# Fitting a nanobody to a mixed polar and nonpolar site on dihydroneopterin aldolase

A surface that mixes charged, amide and nonpolar side chains poses a chemical problem: a binder must cover the nonpolar groups while compensating the polar ones for the water they lose. The site examined here, on 7,8-dihydroneopterin aldolase from Gloeobacterales, spread such a mixture across strands, a helix and loops.

Target sequence: MADCIRVRGITAYGHSGVFAEERQLGQRFIVDLDLQMDLKEASTSDNLDDTLDYAAAIALVRSIVEQEQFALIEAMAERIACRLRQLDKRLSAVRVEVHKPQPPLAGFTGTVAVEVWR

Starting nanobody: QWQLVESGGGLVQAGGSLRLSCTASGFTDPLAQVGWYRQTAGNEREWVAFIDDEGFTAYADSVKGRFTISRDNAKNTVYLQMNSLKPEDTAVYYCAAVERLNLAKLHWGQGTPVTVSS

Folding the sequences together gives this model.
């Protein structure tokens, strides 16, 4: 079983979406991450340099959601995964899940999410 | 026919406070997402604040720490509390909203003018 840093509930406001009301009014997005890397070195050294800076990862995700605009959450998830792998080359895999808690679909009160592994 | 009506604007000295209200009438569904915008002559509307029906809020950088958005679902009303007002906050303020079960249609209020004198 591979070691993993898990980050849940990264919440940010963004204007991504296909529909005009999404682009104009914006909406809340929620991003969850699984950041796969070997944590043995950090767990023995107790040295911050030997692990991923998850505060930086959270800030990076927030900046992408807040400052960039995508038509599809698939594209947003891809962009996030790409930037996270650039943030720390020790990552062996990244799971990115992007949620629209309130998608603009008439009569639908559920949520929509996309998950990518990279 | 349903409407959004803003109120609470007016003339205030720099450093003062105002509370704007956006009241929805004629709505058959609860308001889902509500934003406040402002506009000066000759410029595009600028986003100010956002609230969704789960209480998530977001603010433009220019107003963070000074403005607070809130909602009272019993009155079908959204408020913008504006503290520590500056002359650059002078604008016509608009609310915009979508209904929970009809997110495909964005509705705008008529605007309420706010003037902040030095």
């Amino acid at each position: 079983m591979a070691d993993c840093i898990r980050v849940r509930g990264i919440t940010a406001y963004g204007h991504s979406g296909v529909f005009a009301e999404e682009r104009q009014l914006g909406q809340r997005f929620i991003v969850d991450l699984d950041l796969q890397m070997d944590l043995k070195e950090a767990s023995t050294s107790d040295n911050l340099d030997d692990t991923l800076d998850y505060a930086a990862a959270i800030a990076l995700v927030r900046s992408i959601v807040e400052q960039e605009q995508f038509a599809l959450i698939e594209a947003m998830a891809e962009r996030i995964a790409c930037r996270l792998r650039q943030l720390d080359k020790r990552l062996s895999a990244v799971r990115v899940e992007v949620h629209k808690p309130q998608p603009p679909l008439a009569g639908f009160t559920g949520t929509v999410a996309v998950e990518v592994w990279r | 026919q349903w409407q959004l009506v803003e109120s609470g604007g007016g003339l205030v000295q720099a450093g003062g406070s105002l509370r704007l209200s956006c009241t929805a009438s004629g709505f058959t569904d609860p308001l889902a997402q509500v934003g406040w915008y402002r506009q000066t002559a000759g410029n595009e509307r600028e986003w100010v604040a956002f609230i969704d029906d789960e209480g998530f809020t977001a603010y433009a950088d220019s107003v963070k720490g000074r403005f607070t958005i809130s909602r009272d679902n019993a009155k079908n009303t959204v408020y913008l509390q504006m503290n520590s007002l500056k002359p650059e906050d002078t604008a016509v303020y608009y609310c915009a909203a979508v209904e929970r079960l009809n997110l495909a249609k964005l509705h705008w209020g008529q605007g309420t003018p706010v003037t902040v004198s030095s």

Both chains were numbered sequentially, without an antibody numbering scheme, and residues belong to the binder unless assigned to the target. All structures and binding changes were computed predictions rather than experimental observations. Each design was built from and compared with the best so far, called the reference, which was initially the starting nanobody.

## 1. Q33R+A58Y+L106T

Gln33 in CDR1 hydrogen-bonded to target Gln102, Ala58 in CDR2 lay against target Tyr13, and Leu106 in CDR3 covered target Gln24 and Leu25. Upon Q33R+A58Y+L106T, the complex was predicted to form far less readily. No reliable binding geometry emerged, so the loss could not be traced to any one substitution.

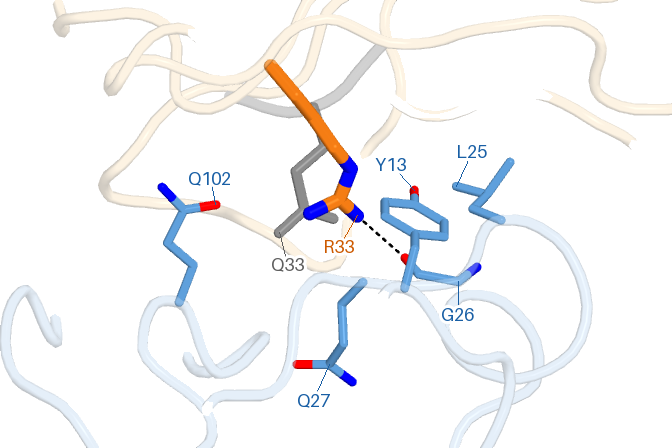
Q33R near target Tyr13, Leu25 and Gln102, with the old side chain gray, the new one orange and target residues blue. In every panel, a dashed line is a polar contact in that particular model; only those that persist from model to model count as bonds in the text.

## 2. D52R

Asp52 in CDR2 formed a salt bridge with Arg28 on a target strand. The D52R variant's predicted affinity decreased sharply, and the binder could not be placed with confidence. Reversing the charge probably turned an attraction into repulsion between two arginines.

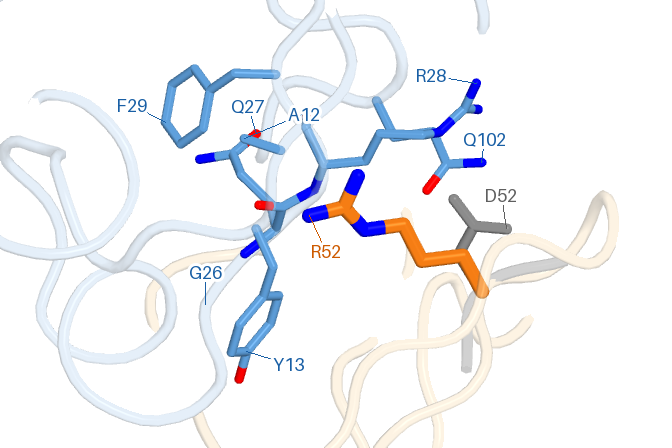
D52R laid onto the reference pose, near target Arg28 and Gln102.

## 3. R100K+A104K

In CDR3, Arg100 had no stable target contact, and Ala104 only grazed target Glu21. The R100K+A104K variant's modelled engagement likely remained steady, and the reference was kept. Lys100 also lacked a partner, while Lys104 reached target Phe19 and Glu54 stopped packing against target Arg28. These small changes may have offset one another.

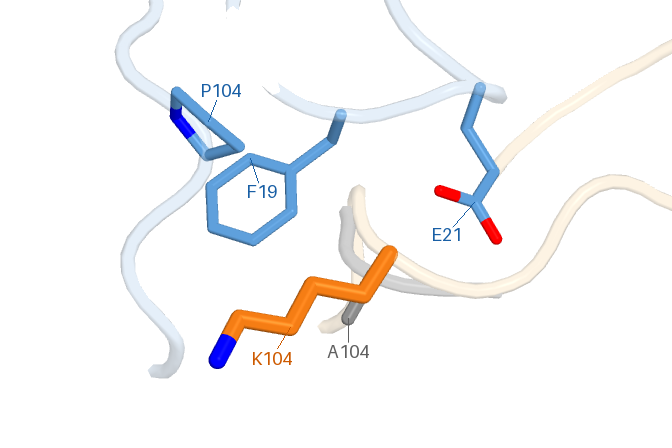
A104K with target Phe19, Glu21 and Pro104.

## 4. F50Y+A104V

Phe50 in CDR2 rested on target Tyr13, Gly26 and Gln27, whereas Ala104 scarcely reached target Glu21. Upon F50Y+A104V, the complex was predicted to form more readily, and this design became the reference.

Tyr50 kept the ring's contacts and added target Leu25, and Val104 met target Pro104. Wider nonpolar coverage plausibly outweighed the loss of the Gln33 hydrogen bond and of some packing by Glu54 and Phe56, although neither substitution was tested alone.

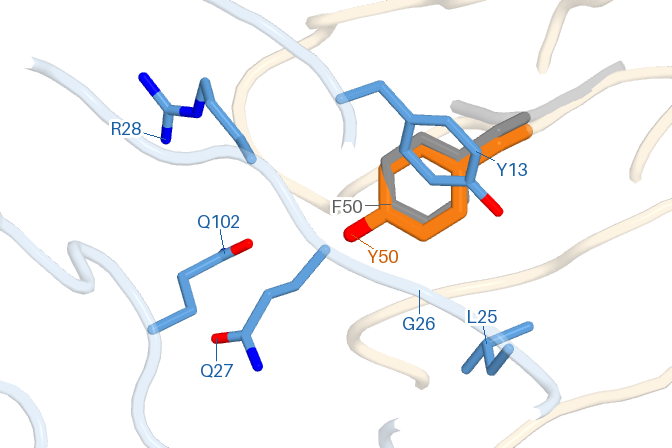
F50Y with target Tyr13, Leu25, Gly26 and Gln27.

## 5. Q33M+D53Y

Gln33 now lay against target Leu25, and Asp53 in CDR2 hydrogen-bonded to target Gln102. The Q33M+D53Y variant's predicted affinity was maintained, and neither substitution was adopted. Met33 preserved the contact with target Leu25, while Tyr53 packed against target Gln102, perhaps compensating for the hydrogen bond it replaced.

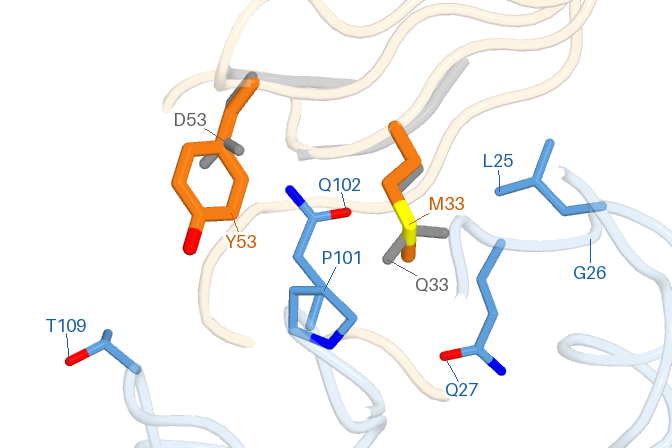
Q33M+D53Y with target Leu25 and Gln102.

## 6. Q33L+F56L

Gln33 touched target Leu25, while Phe56 in CDR2 spanned the target's strand residues Thr11, Tyr13 and Arg28. The Q33L+F56L variant's modelled engagement likely faded substantially. No dependable pose was obtained. Leucine may have been a poor replacement for a flat ring across the strands, but a contribution from Leu33 could not be excluded.

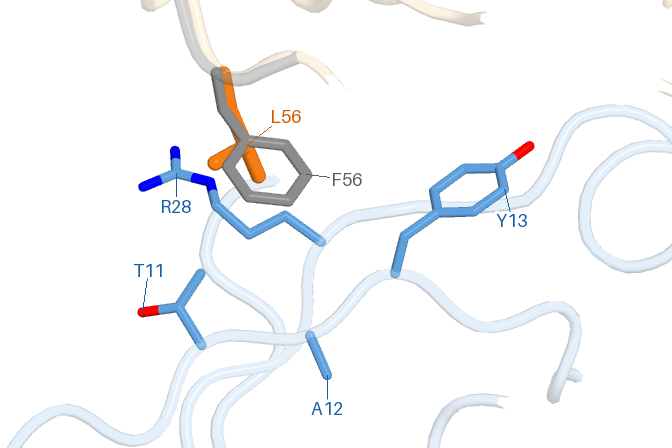
F56L laid onto the reference pose, with target Thr11, Tyr13 and Arg28.

## 7. Q33K+A96L+R100E

Gln33 rested on target Leu25, which Ala96 in CDR3 hardly reached, and Arg100 now brushed target Gln102 and Ala106. Upon Q33K+A96L+R100E, the complex was predicted to form more readily, and all three substitutions entered the reference.

Lys33 lay along target Leu25 and Gln102 and hydrogen-bonded to the latter's backbone. Leu96 packed against the target helix at Gln24 and Leu25, whereas Glu100 made no persistent contact. A long donor reaching a backbone carbonyl and a larger aliphatic group filling space were both plausible, but inseparable, sources of the gain.

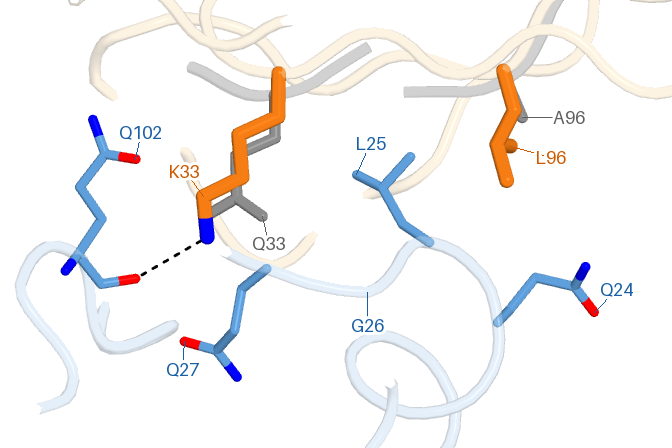
Q33K+A96L with target Gln24, Leu25 and Gln102.

## 8. G35Y+F56L

Gly35 in CDR1 lay just within reach of target Leu25, and Phe56 covered target Thr11, Tyr13 and Arg28. The G35Y+F56L variant's predicted affinity decreased greatly, with no trustworthy model of the complex. Tyrosine may have crowded the glycine's space, although a second setback involving F56L also implicated the missing ring.

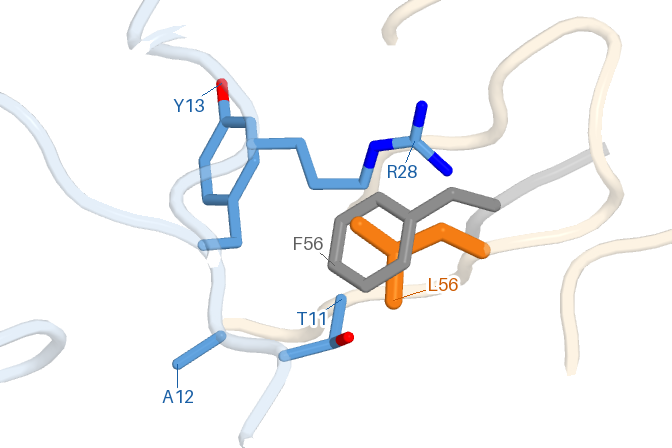
F56L with target Thr11, Ala12, Tyr13 and Arg28.

## 9. L103R

Leu103 in CDR3 sat against target Gln102. The L103R variant's modelled engagement likely intensified, making it the new reference.

Arg103 itself only skimmed target Ala106, but its neighbours gained contacts: Val98 with target Glu21, Val104 with target Leu105, and Glu100 through a backbone-to-backbone hydrogen bond with target Gly107. Lys33 and Leu106 both left target Leu25. The benefit therefore seemed indirect, perhaps arising from a reseating of CDR3.

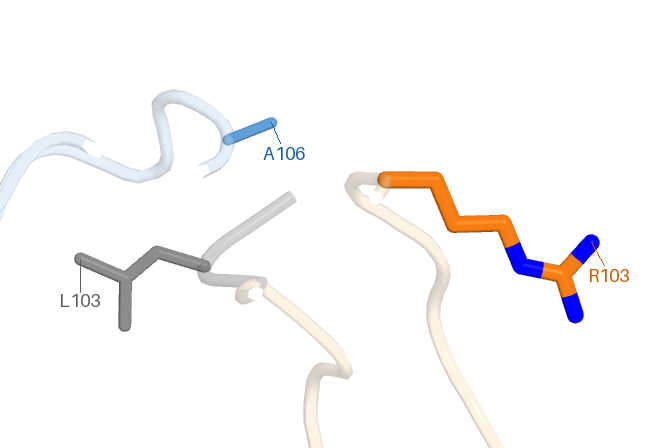
L103R near target Ala106, with the previous binder laid onto the new pose.

## 10. D52E+V104Y

Asp52 paired with target Arg28 and touched target Gln102, while Val104 nestled among target Glu21, Pro104, Leu105 and Ala106. Upon D52E+V104Y, the complex was predicted to form much less readily.

Glu52 kept the salt bridge but left target Gln102. Tyr104 reached target Phe19 and made hydrogen bonds with target Glu21 and Pro104, yet Glu100 and Leu101 lost their backbone bonds to target Gly107. One or both larger side chains may have pushed CDR3 out of register.

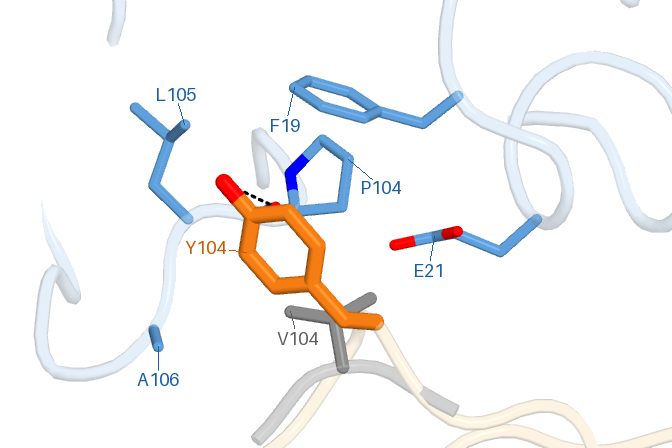
V104Y with target Phe19, Glu21, Pro104, Leu105 and Ala106.

## 11. V34Y+F56Q+L101Q

Val34 in CDR1 grazed target Leu25, Phe56 covered the target strands, and the Leu101 backbone bonded to target Gly107. The V34Y+F56Q+L101Q variant's computed affinity decreased markedly, and its placement was uncertain. The result again fitted a need for the ring at position 56, without isolating it.

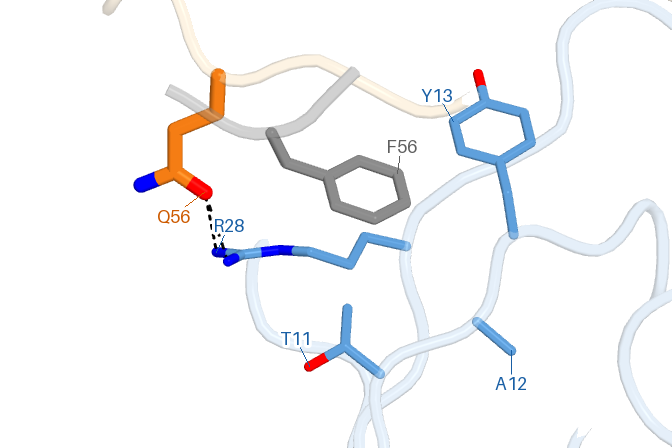
F56Q with target Thr11, Tyr13 and Arg28.

## 12. E54D+E100Q+L106K

Glu54 in CDR2 formed a salt bridge with target Arg28, Glu100 contacted target Pro104 and Gly107, and Leu106 lay on target Glu21 and Gln24. The E54D+E100Q+L106K variant's modelled engagement likely faded considerably.

Asp54 retained the salt bridge, and Lys106 touched target Glu21 and hydrogen-bonded to target Gln24. However, Gln100 had no lasting contact, and Val98 and Val104 lost some packing. A loosened CDR3 probably cost more than the contacts gained here and at Lys33 and Arg103 returned.

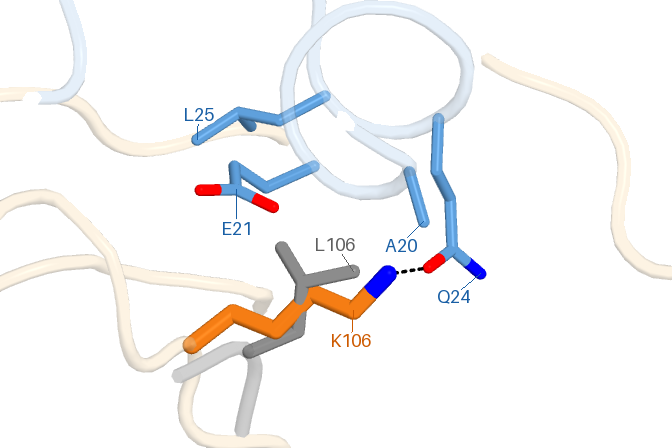
L106K with target Ala20, Glu21, Gln24 and Leu25.

## 13. K33Y

Lys33 packed against target Gln102 and donated a hydrogen bond to its backbone. Upon K33Y, the complex was predicted to form far less readily.

Tyr33 kept the packing without the bond, and the binder shifted. In the framework, Tyr37 moved its hydrogen bond from the backbone of target Gln24 to that of target Leu25, while Trp47 lost its bond to target Tyr13 and met target His15. The rigid ring apparently could not fit as lysine had without disturbing the wider interface.

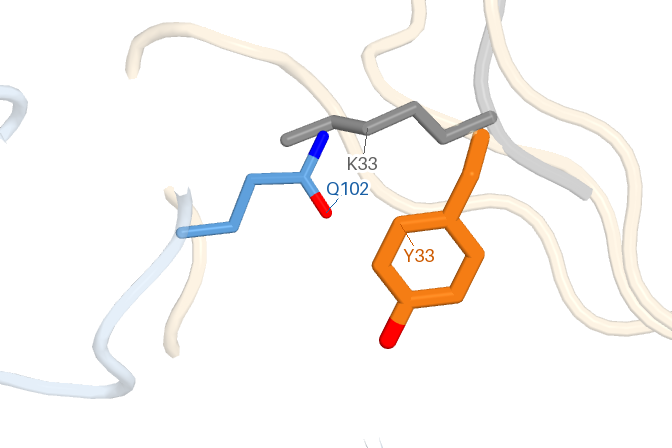
K33Y near target Gln102, with the previous binder laid onto the new pose.

## 14. K33P+R103S

Lys33 held the backbone of target Gln102, and Arg103 lightly touched target Ala106. The K33P+R103S variant's predicted affinity decreased.

Pro33, which cannot donate a hydrogen bond, lay against target Leu25, and Ser103 found no stable partner. Asn102 gained bonds to the target backbone at Leu105, Ala106 and Phe108, but Val98 lost its helix contacts and Glu100 its bond to target Gly107. The rearranged loop seemingly did not repay these losses.

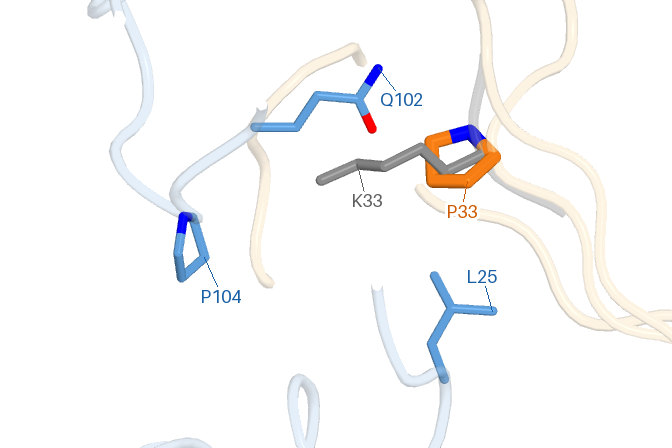
K33P with target Leu25, Gln102 and Pro104.

## 15. K33M+F56Q+V98E

Lys33 bonded to target Gln102, Phe56 lay across the target strands, and Val98 touched target Glu21 and Leu25. The K33M+F56Q+V98E variant's modelled engagement likely faded severely, leaving no credible pose. Possible causes included the lost donor, the lost ring and a new carboxylate beside target Glu21.

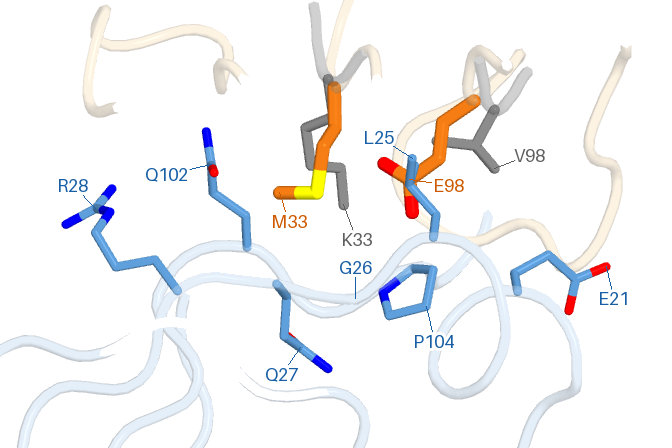
K33M+V98E laid onto the reference pose, with target Glu21, Leu25 and Gln102.

## 16. Y50F+L96A

Tyr50 contacted target Tyr13 and Leu25, and Leu96 covered target Gln24 and Leu25. Upon Y50F+L96A, which restored two starting residues, the complex was predicted to form much less readily.

Phe50 still packed broadly, but Ala96 scarcely reached target Leu25. Val98 also left target Glu21, and Glu100 lost its bond to target Gly107. This suggested a gap over the helix, although the missing hydroxyl may also have mattered.

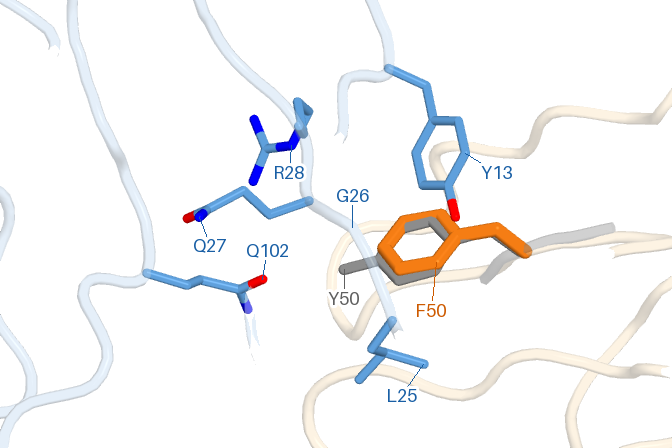
Y50F with target Tyr13, Leu25, Gly26 and Gln27.

## 17. Y50F+L96A+V104G

Tyr50 and Leu96 shared target Leu25, while Val104 bridged target Glu21 and the target loop from Pro104 to Ala106. The Y50F+L96A+V104G variant's predicted affinity decreased steeply.

Phe50 remained packed, but Ala96 and Gly104 made only marginal contact, and Glu100 again lost its backbone bond. Reduced nonpolar coverage was a likely cause, though the first two substitutions had already produced a large loss without V104G.

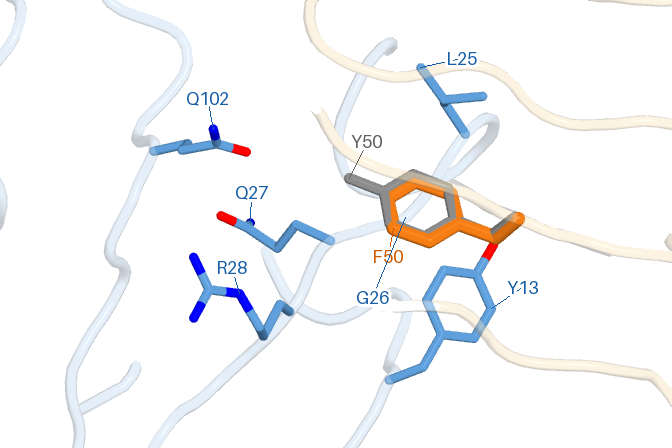
Y50F with target Tyr13, Leu25 and Gln27.

## The preferred interface

Design 9 was the best overall. It carried Q33K+F50Y+A96L+L103R+A104V and was predicted to bind far better than the starting nanobody, through a confidently modelled interface.

Final sequence: QWQLVESGGGLVQAGGSLRLSCTASGFTDPLAKVGWYRQTAGNEREWVAYIDDEGFTAYADSVKGRFTISRDNAKNTVYLQMNSLKPEDTAVYYCLAVEELNRVKLHWGQGTPVTVSS

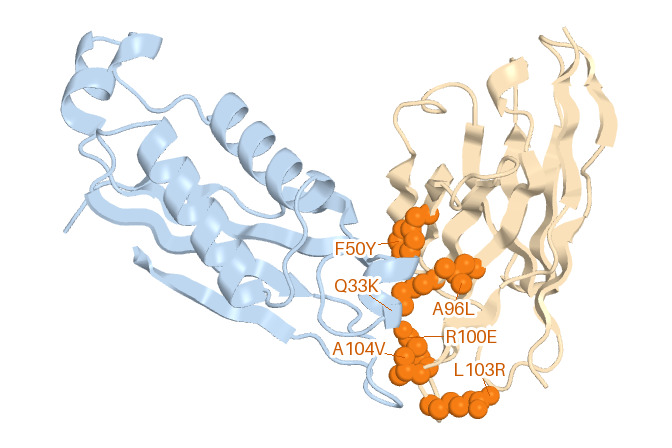
The final complex, with the target pale blue, the binder pale orange and side chains that differ from the start as orange spheres.

On the target strands, the predictions favored aromatic binder residues (Trp47, Tyr50 and Phe56) around target Tyr13, and acidic ones (Asp52 and Glu54) beside target Arg28. Over the target helix, they favored aliphatic side chains at binder positions 96, 98 and 106, with Tyr37 bonding to the backbone. The target loop was best served by the flexible donor Lys33, a compact Val104, and backbone bonds from binder positions 100 and 101 to target Gly107, apparently helped by Arg103.

The clearest choices to avoid were arginine at binder position 52 and tyrosine at 33, each tested alone. Combined substitutions also argued against removing the ring at 56 or shrinking the side chain at 96. Throughout, the predictions favored preserving the seating of CDR3 over adding hydrogen bonds at its expense.